# Mutating a minibinder against the anti-sigma F factor antagonist

The target was the anti-sigma F factor antagonist from Clostridia.

Target sequence: MLINIDTMQGAVVVRPAGEIDLGVSERLRTSIDTALEQYETGHLIINLKSVSYIDSSGLGVLLGRYKRLAASGGRVSLVAPMPQVKKILELSGLLRIMGEYRSEEEAVAGAV

Starting binder sequence: SYKEIVKEAIEILEKEKSIDKVKEFLEKNGFKKIEELSEPNLKDKDDIEIFYYYLPKKEGSDDFDPYGLITITKDSKGNKYLITDDGKYYKINN

Modelled complex:
Amino acid sequence: MLINIDTMQGAVVVRPAGEIDLGVSERLRTSIDTALEQYETGHLIINLKSVSYIDSSGLGVLLGRYKRLAASGGRVSLVAPMPQVKKILELSGLLRIMGEYRSEEEAVAGAV
Amino acid sequence: SYKEIVKEAIEILEKEKSIDKVKEFLEKNGFKKIEELSEPNLKDKDDIEIFYYYLPKKEGSDDFDPYGLITITKDSKGNKYLITDDGKYYKINN
């Protein structure tokens, strides 16, 4: 419903919209996993420009995907988080292990 | 139950102002540390420490799909934070 999935030059691009909380996190996780299996890619791009809020369930989804991809040399890139979401990402440390970019094009260019 | 544990962890952080005591409390109460993502290499960065703790969905499970995530951090200025499962964070001034 609030999750758009696409591919871009060998990366899976996921575009959630609204609030990422417990009610959405399971669907987000399943959608990402299905796309990663379908396209057999090691680069996941999460476009956060339309995400107004994220809680620990959402952070857990991102961390879980990061751990799975990093084990095989892949990575997670985050795009355009709103200031309030970026604050949470900074405090939780995700920006230290995931790349942050201003656009999906920059995230792709920074990857394989 | 983990809501009560989180409440006590916040009280320990506020009263003791000790990340180590909070970590010990969480581990005694079943939280697991995500070792491979904690204490990232910070050689060229200010003394930043980040620890991820989670309560497994099933006791004894090694499945990595964290639930009930708690983050404990110290930033480069020495400010200590605990980030709870509802996205709130608690800053302790020393």
């Amino acid at each position: 419903m609030l999750i758009n999935i696409d591919t871009m030059q060998g990366a899976v691009v996921v575009r959630p919209a609204g609030e990422i909380d417990l009610g959405v996190s399971e669907r987000l996780r399943t959608s990402i996993d299905t796309a990663l299996e379908q396209y057999e890619t090691g680069h996941l791009i999460i476009n956060l420009k339309s995400v107004s809020y994220i809680d620990s369930s959402g952070l857990g989804v991102l961390l879980g995907r990061y751990k799975r991809l990093a084990a095989s040399g892949g990575r997670v890139s985050l795009v355009a988080p709103m200031p309030q979401v970026k604050k949470i990402l900074e405090l939780s440390g995700l920006l230290r292990i995931m790349g942050e970019y201003r656009s999906e094009e920059e995230a792709v260019a920074g990857a394989v | 139950s983990y809501k009560e544990i989180v409440k006590e962890a916040i009280e320990i952080l506020e009263k003791e102002k000790s990340i180590d005591k909070v970590k010990e409390f969480l581990e005694k109460n079943g939280f697991k540390k995500i070792e491979e993502l904690s204490e990232p290499n910070l050689k060229d960065k200010d003394d930043i420490e980040i620890f991820y703790y989670y309560l497994p969905k099933k006791e004894g499970s090694d499945d990595f799909d964290p639930y009930g995530l708690i983050t404990i951090t110290k930033d480069s200025k020495g400010n200590k934070y605990l980030i709870t499962d509802d996205g709130k964070y608690y800053k302790i001034n020393n």

None of these binders was made or assayed; all structures and effects on binding are predictions.

## L69A and T73L

Binder loop residue L69 rested against the target's L59 and L63, while strand residue T73 only grazed target L91. Mutating them to alanine and leucine was predicted to be damaging. The mutant had no reliable binding pose, and the starting design remained the parent sequence. Alanine may have left a hydrophobic gap, though T73L could also have been responsible.

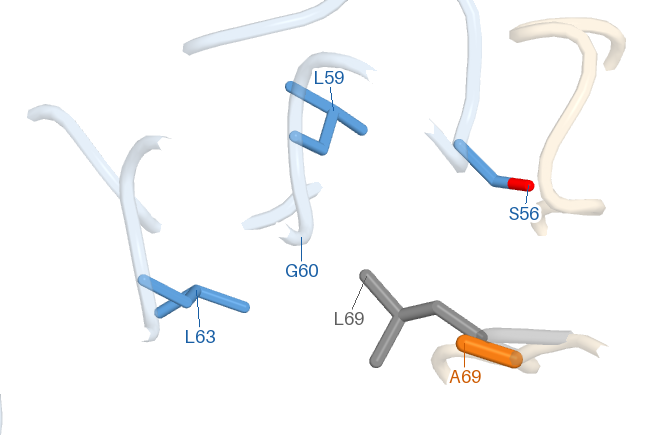
L69A overlaid on the parent's pose near target S56, L59, G60 and L63, with the old side chain gray, the new one orange and target residues blue. In every panel, a dashed line is a polar contact in that particular model; the text follows the consensus of the predictions, so the two can differ.

## L37S and I48E

In the binder's loops, L37 contacted target L63 and Y66, and I48 lay along target R96. The predicted effect of serine and glutamate here was negative, so neither was kept. The binder could not be placed with confidence. Although glutamate might in principle pair with arginine, losing both nonpolar side chains probably cost too much.

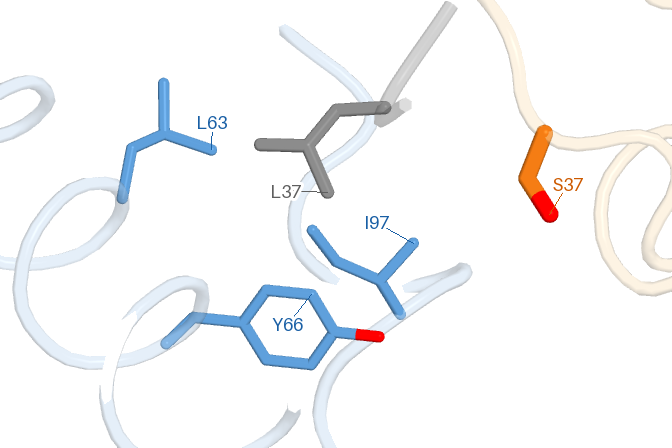
L37S overlaid on the parent's pose, with target L63, Y66 and I97.

## T71V

Binder T71, on the second strand, sat against target S92. Valine, which swaps threonine's hydroxyl for a methyl, was predicted to be highly advantageous, and this mutant became the parent sequence.

V71 still met S92, now joined by binder I50. Binder T73 gained a hydrogen bond to the target's L91 backbone, and the binder's L69 backbone gained one to target S56, while a few contacts, including binder I48 with target R96, disappeared. Removing a hydroxyl that was costly to bury may have let the sheet settle more snugly.

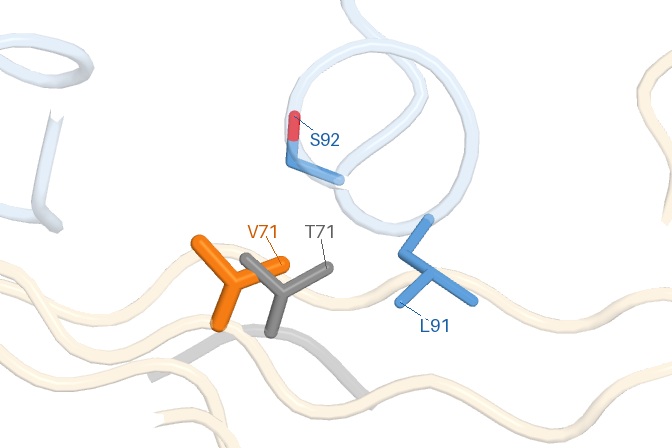
T71V beside target L91 and S92.

## F64H and T84I

Binder F64 covered target L63 and G64, and binder T84 hydrogen-bonded through its backbone to target S56. Histidine and isoleucine at these loop positions had a strongly negative predicted effect and were discarded. H64 merely brushed target R29, and I84 lost the bonds to S56. Histidine may have been too polar for the patch, or isoleucine may have displaced the backbone.

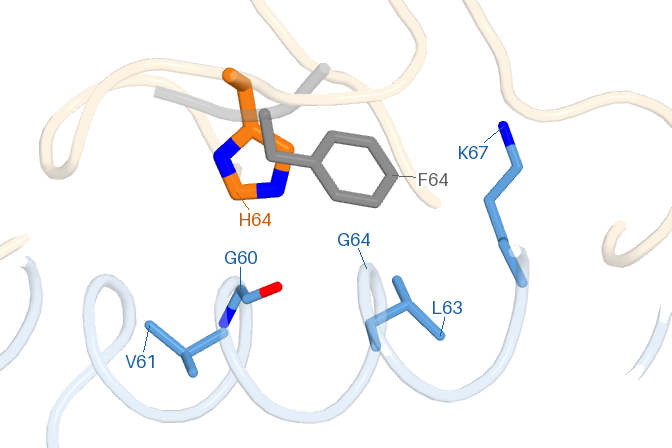
F64H with target G60, V61, L63, G64 and K67.

## I34Y and L37V

Binder loop residue I34 made glancing contact with target L63, and binder L37 leaned on target Y66. Tyrosine and valine were predicted to be tolerated, with no clear gain, so the parent sequence stood. Y34 reached target L63 and K67, whereas the shorter V37 drew back from Y66. One change may have offset the other.

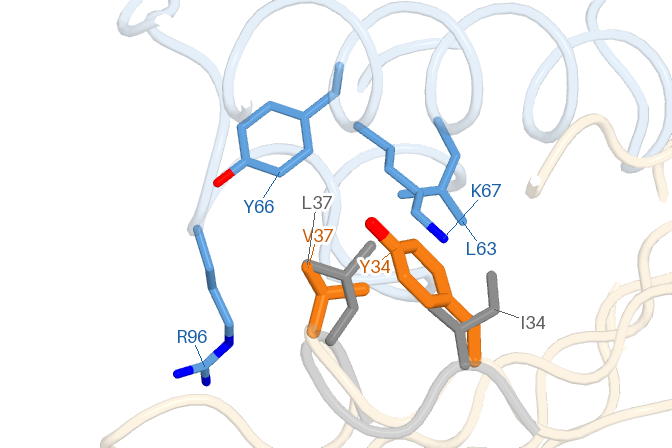
I34Y and L37V near target L63, Y66, K67 and R96.

## Y52H

On the binder's first strand, Y52 touched target L63 and S92 and hydrogen-bonded to the S92 backbone. Histidine was predicted to be advantageous and joined V71 in the parent sequence. It kept the hydrogen bond while giving up the packing. This suggests that the bond mattered more than bulk, and that a smaller ring supplied it more comfortably.

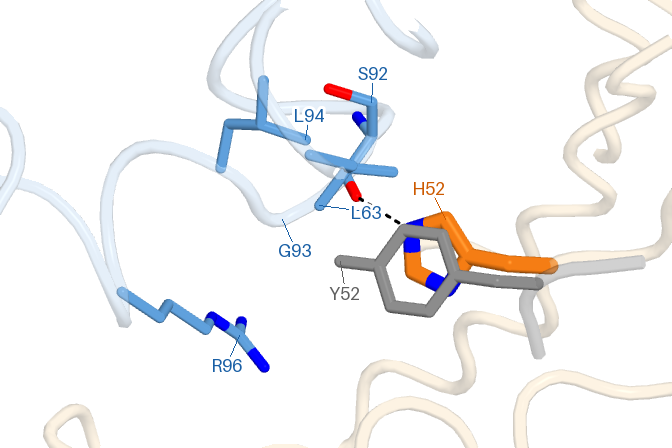
Y52H with target L63, S92, G93, L94 and R96.

## I50Q and T84V

Binder I50, on the first strand, pressed against target S92, while the backbone of binder T84 bonded to target S56. Glutamine and valine were predicted to be severely damaging and were dropped. Q50 found a hydrogen bond to the target's L91 backbone, but V84 and binder L69 both lost their bonds to S56.

Both nonpolar replacements for T84 thus lost the same anchor, hinting that its hydroxyl helped shape the loop. Neither was tested alone, however.

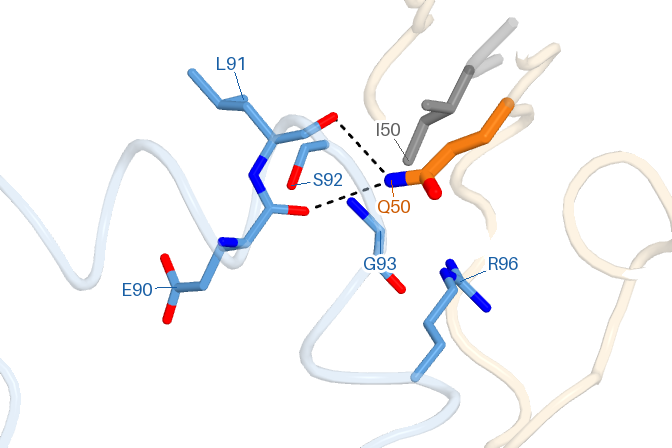
I50Q near target E90, L91, S92, G93 and R96.

## Y67N

Binder loop residue Y67 had no persistent target contact in this parent sequence. The predicted effect of asparagine was strongly negative, and tyrosine stayed. No dependable pose emerged. The contacts did not explain this, though the ring may have supported its own loop.

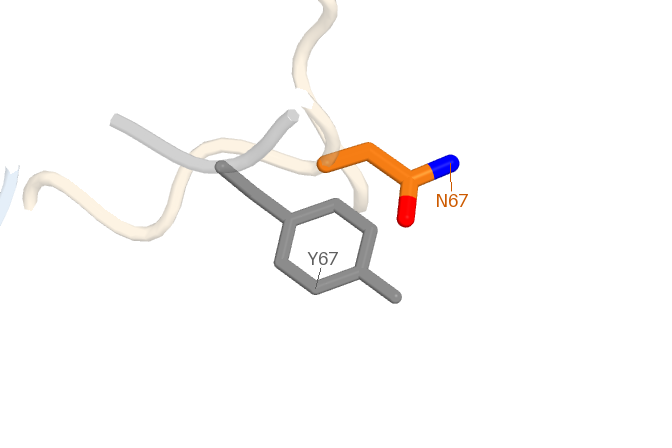
Y67N, with no target residue near enough to draw.

## D46E

Binder D46, in a loop, also lacked a lasting contact with the target. Lengthening it to glutamate was predicted to be very damaging, and the mutation was set aside. The charge was unchanged, yet the pose became uncertain, for reasons the contacts did not reveal.

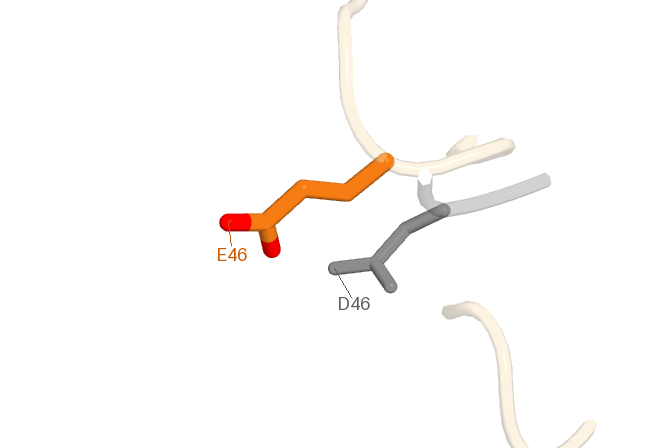
D46E overlaid on the parent's pose, with no target residue in drawing range.

## S38G

Binder loop residue S38 did not consistently touch the target. Glycine had a large negative predicted effect and was not retained. G38 made no steady contact either, but binder P66 left target G60, and a backbone hydrogen bond to target Y53 passed from binder K88 to D86. Added flexibility might have unsettled the interface indirectly.

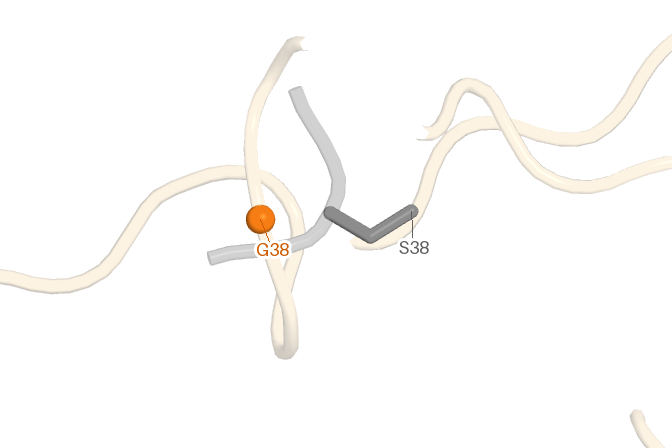
S38G, with the old binder overlaid on the new pose and no target residue close enough to show.

## F64M and Y89L

Binder F64 now lay against target G64 and K67, and binder Y89 against target I88 and L91. Replacing these loop aromatics with methionine and leucine was predicted to be advantageous, and both mutations entered the parent sequence.

M64 kept the contact with K67, L89 kept those with I88 and L91, and binder I83 newly reached target S56 and I88. Slimmer hydrophobic side chains may have allowed a closer fit, although neither mutation could be credited individually.

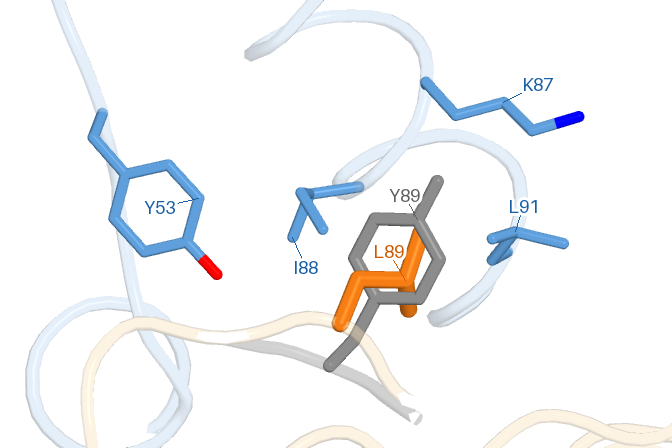
Y89L with target Y53, K87, I88 and L91.

## D63E and L69F

Binder loop residue D63 skimmed target K67. Binder L69 nestled against target S56 and L59, its backbone bonded to S56. Glutamate and phenylalanine together were predicted to be highly damaging, leaving the parent sequence unchanged. No convincing pose remained. Considered alongside L69A, this suggested a site sized for leucine, but both mutants carried a second mutation.

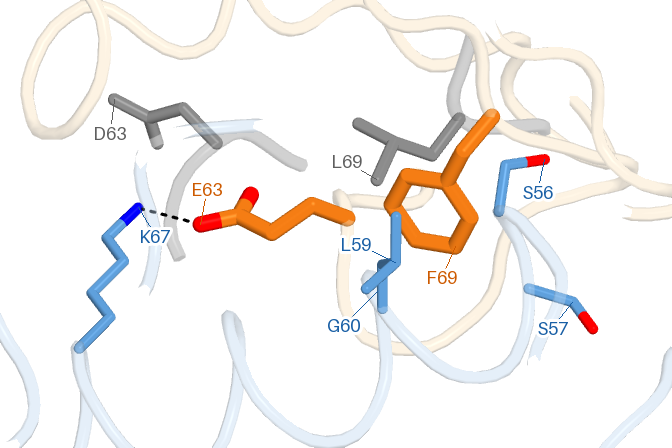
D63E and L69F with target S56, S57, L59, G60 and K67.

## D65Q

From its loop, binder D65 formed salt bridges with target R29 and R65. The predicted effect of glutamine was sharply negative, so aspartate was retained. The mutant had no well-defined placement, probably because a neutral amide could not replace a carboxylate between these arginines.

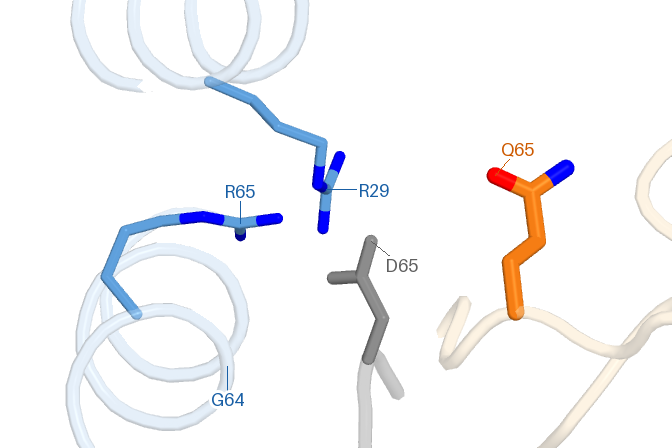
D65Q overlaid on the parent's pose, with target R29, G64 and R65.

## G87F

Binder loop residue G87 lightly touched target Y53 and D55. Phenylalanine was predicted to be very damaging and was rejected. The ring reached target D55, L59 and I88, but the pose shifted, separating binder I50 from target S92 and binder Y67 from target R29. The added bulk seemed to win local contacts at the expense of the wider fit.

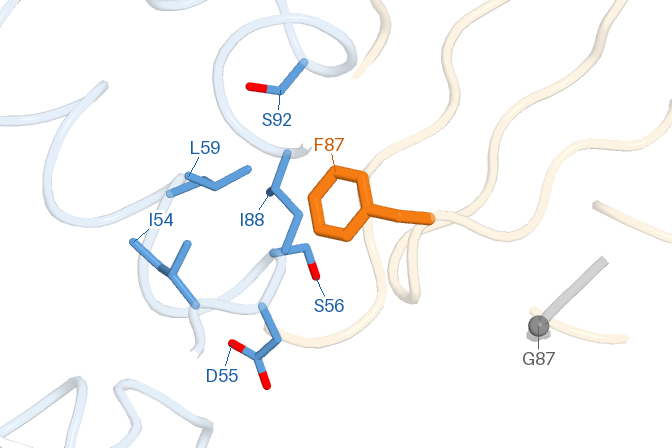
G87F, with the old binder overlaid on the new pose, near target I54, D55, S56, L59, I88 and S92.

## D44Y

Binder loop residue D44 had no stable target partner. Tyrosine was predicted to be tolerated but no better, and was not adopted. Y44 lay against target R96, an apparently peripheral contact that added little.

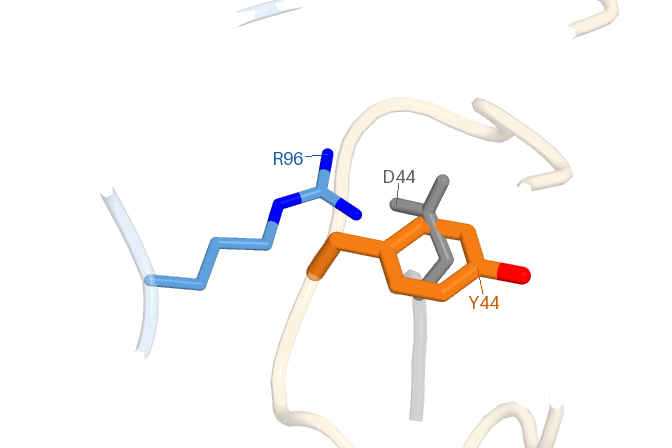
D44Y beside target R96.

## Y81F

Binder Y81, on the third strand, rested on target L91. The predicted effect of phenylalanine was neutral, and the parent sequence kept tyrosine. F81 made the same contact, suggesting that the hydroxyl was dispensable.

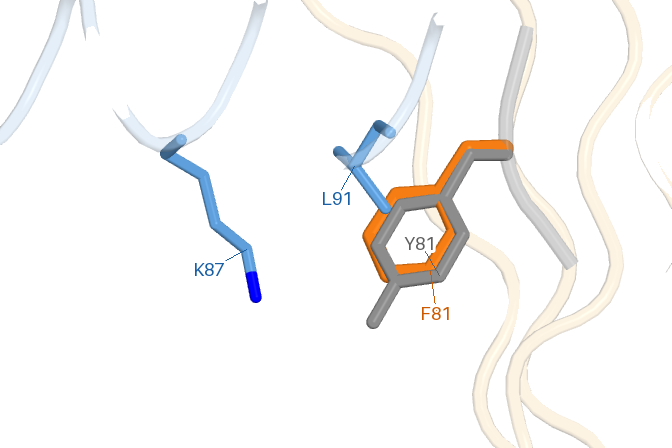
Y81F with target K87 and L91.

## The final design

The best design carried T71V, Y52H, F64M and Y89L. It was predicted to bind far better than the starting binder, with a confidently modelled interface.

Final binder sequence: SYKEIVKEAIEILEKEKSIDKVKEFLEKNGFKKIEELSEPNLKDKDDIEIFHYYLPKKEGSDDMDPYGLIVITKDSKGNKYLITDDGKLYKINN

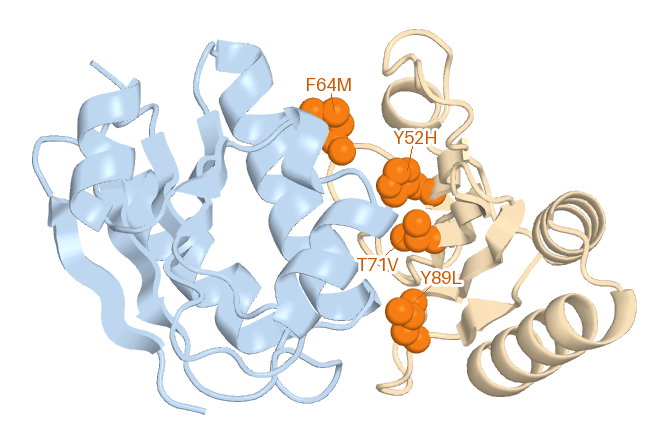
The final complex, with the target pale blue, the binder pale orange and side chains that differ from the start as orange spheres.

## What the predictions favored

The predictions favored nonpolar side chains against the target helix bearing I88, L91 and S92: binder I50, V71, I83 and L89, with either aromatic tried at 81. Polar groups suited this face where they bonded to the target's backbone, as binder H52 did at S92 and T73 at L91.

Along the target helix running from S56 to K67, the preferred design placed leucines at binder 37 and 69 and methionine at 64, while the backbones of binder L69, T84 and D85 held target S56. The target's arginines favored an acid at binder 65, with binder Y67 also bonding to R29 in the final model.

The predictions argued against neutralizing binder D65 or adding bulk at G87 and, less certainly, against resizing L69 or making T84 nonpolar. They also disfavored binder S38G, D46E and Y67N, so a residue without a steady target contact was not necessarily free to change.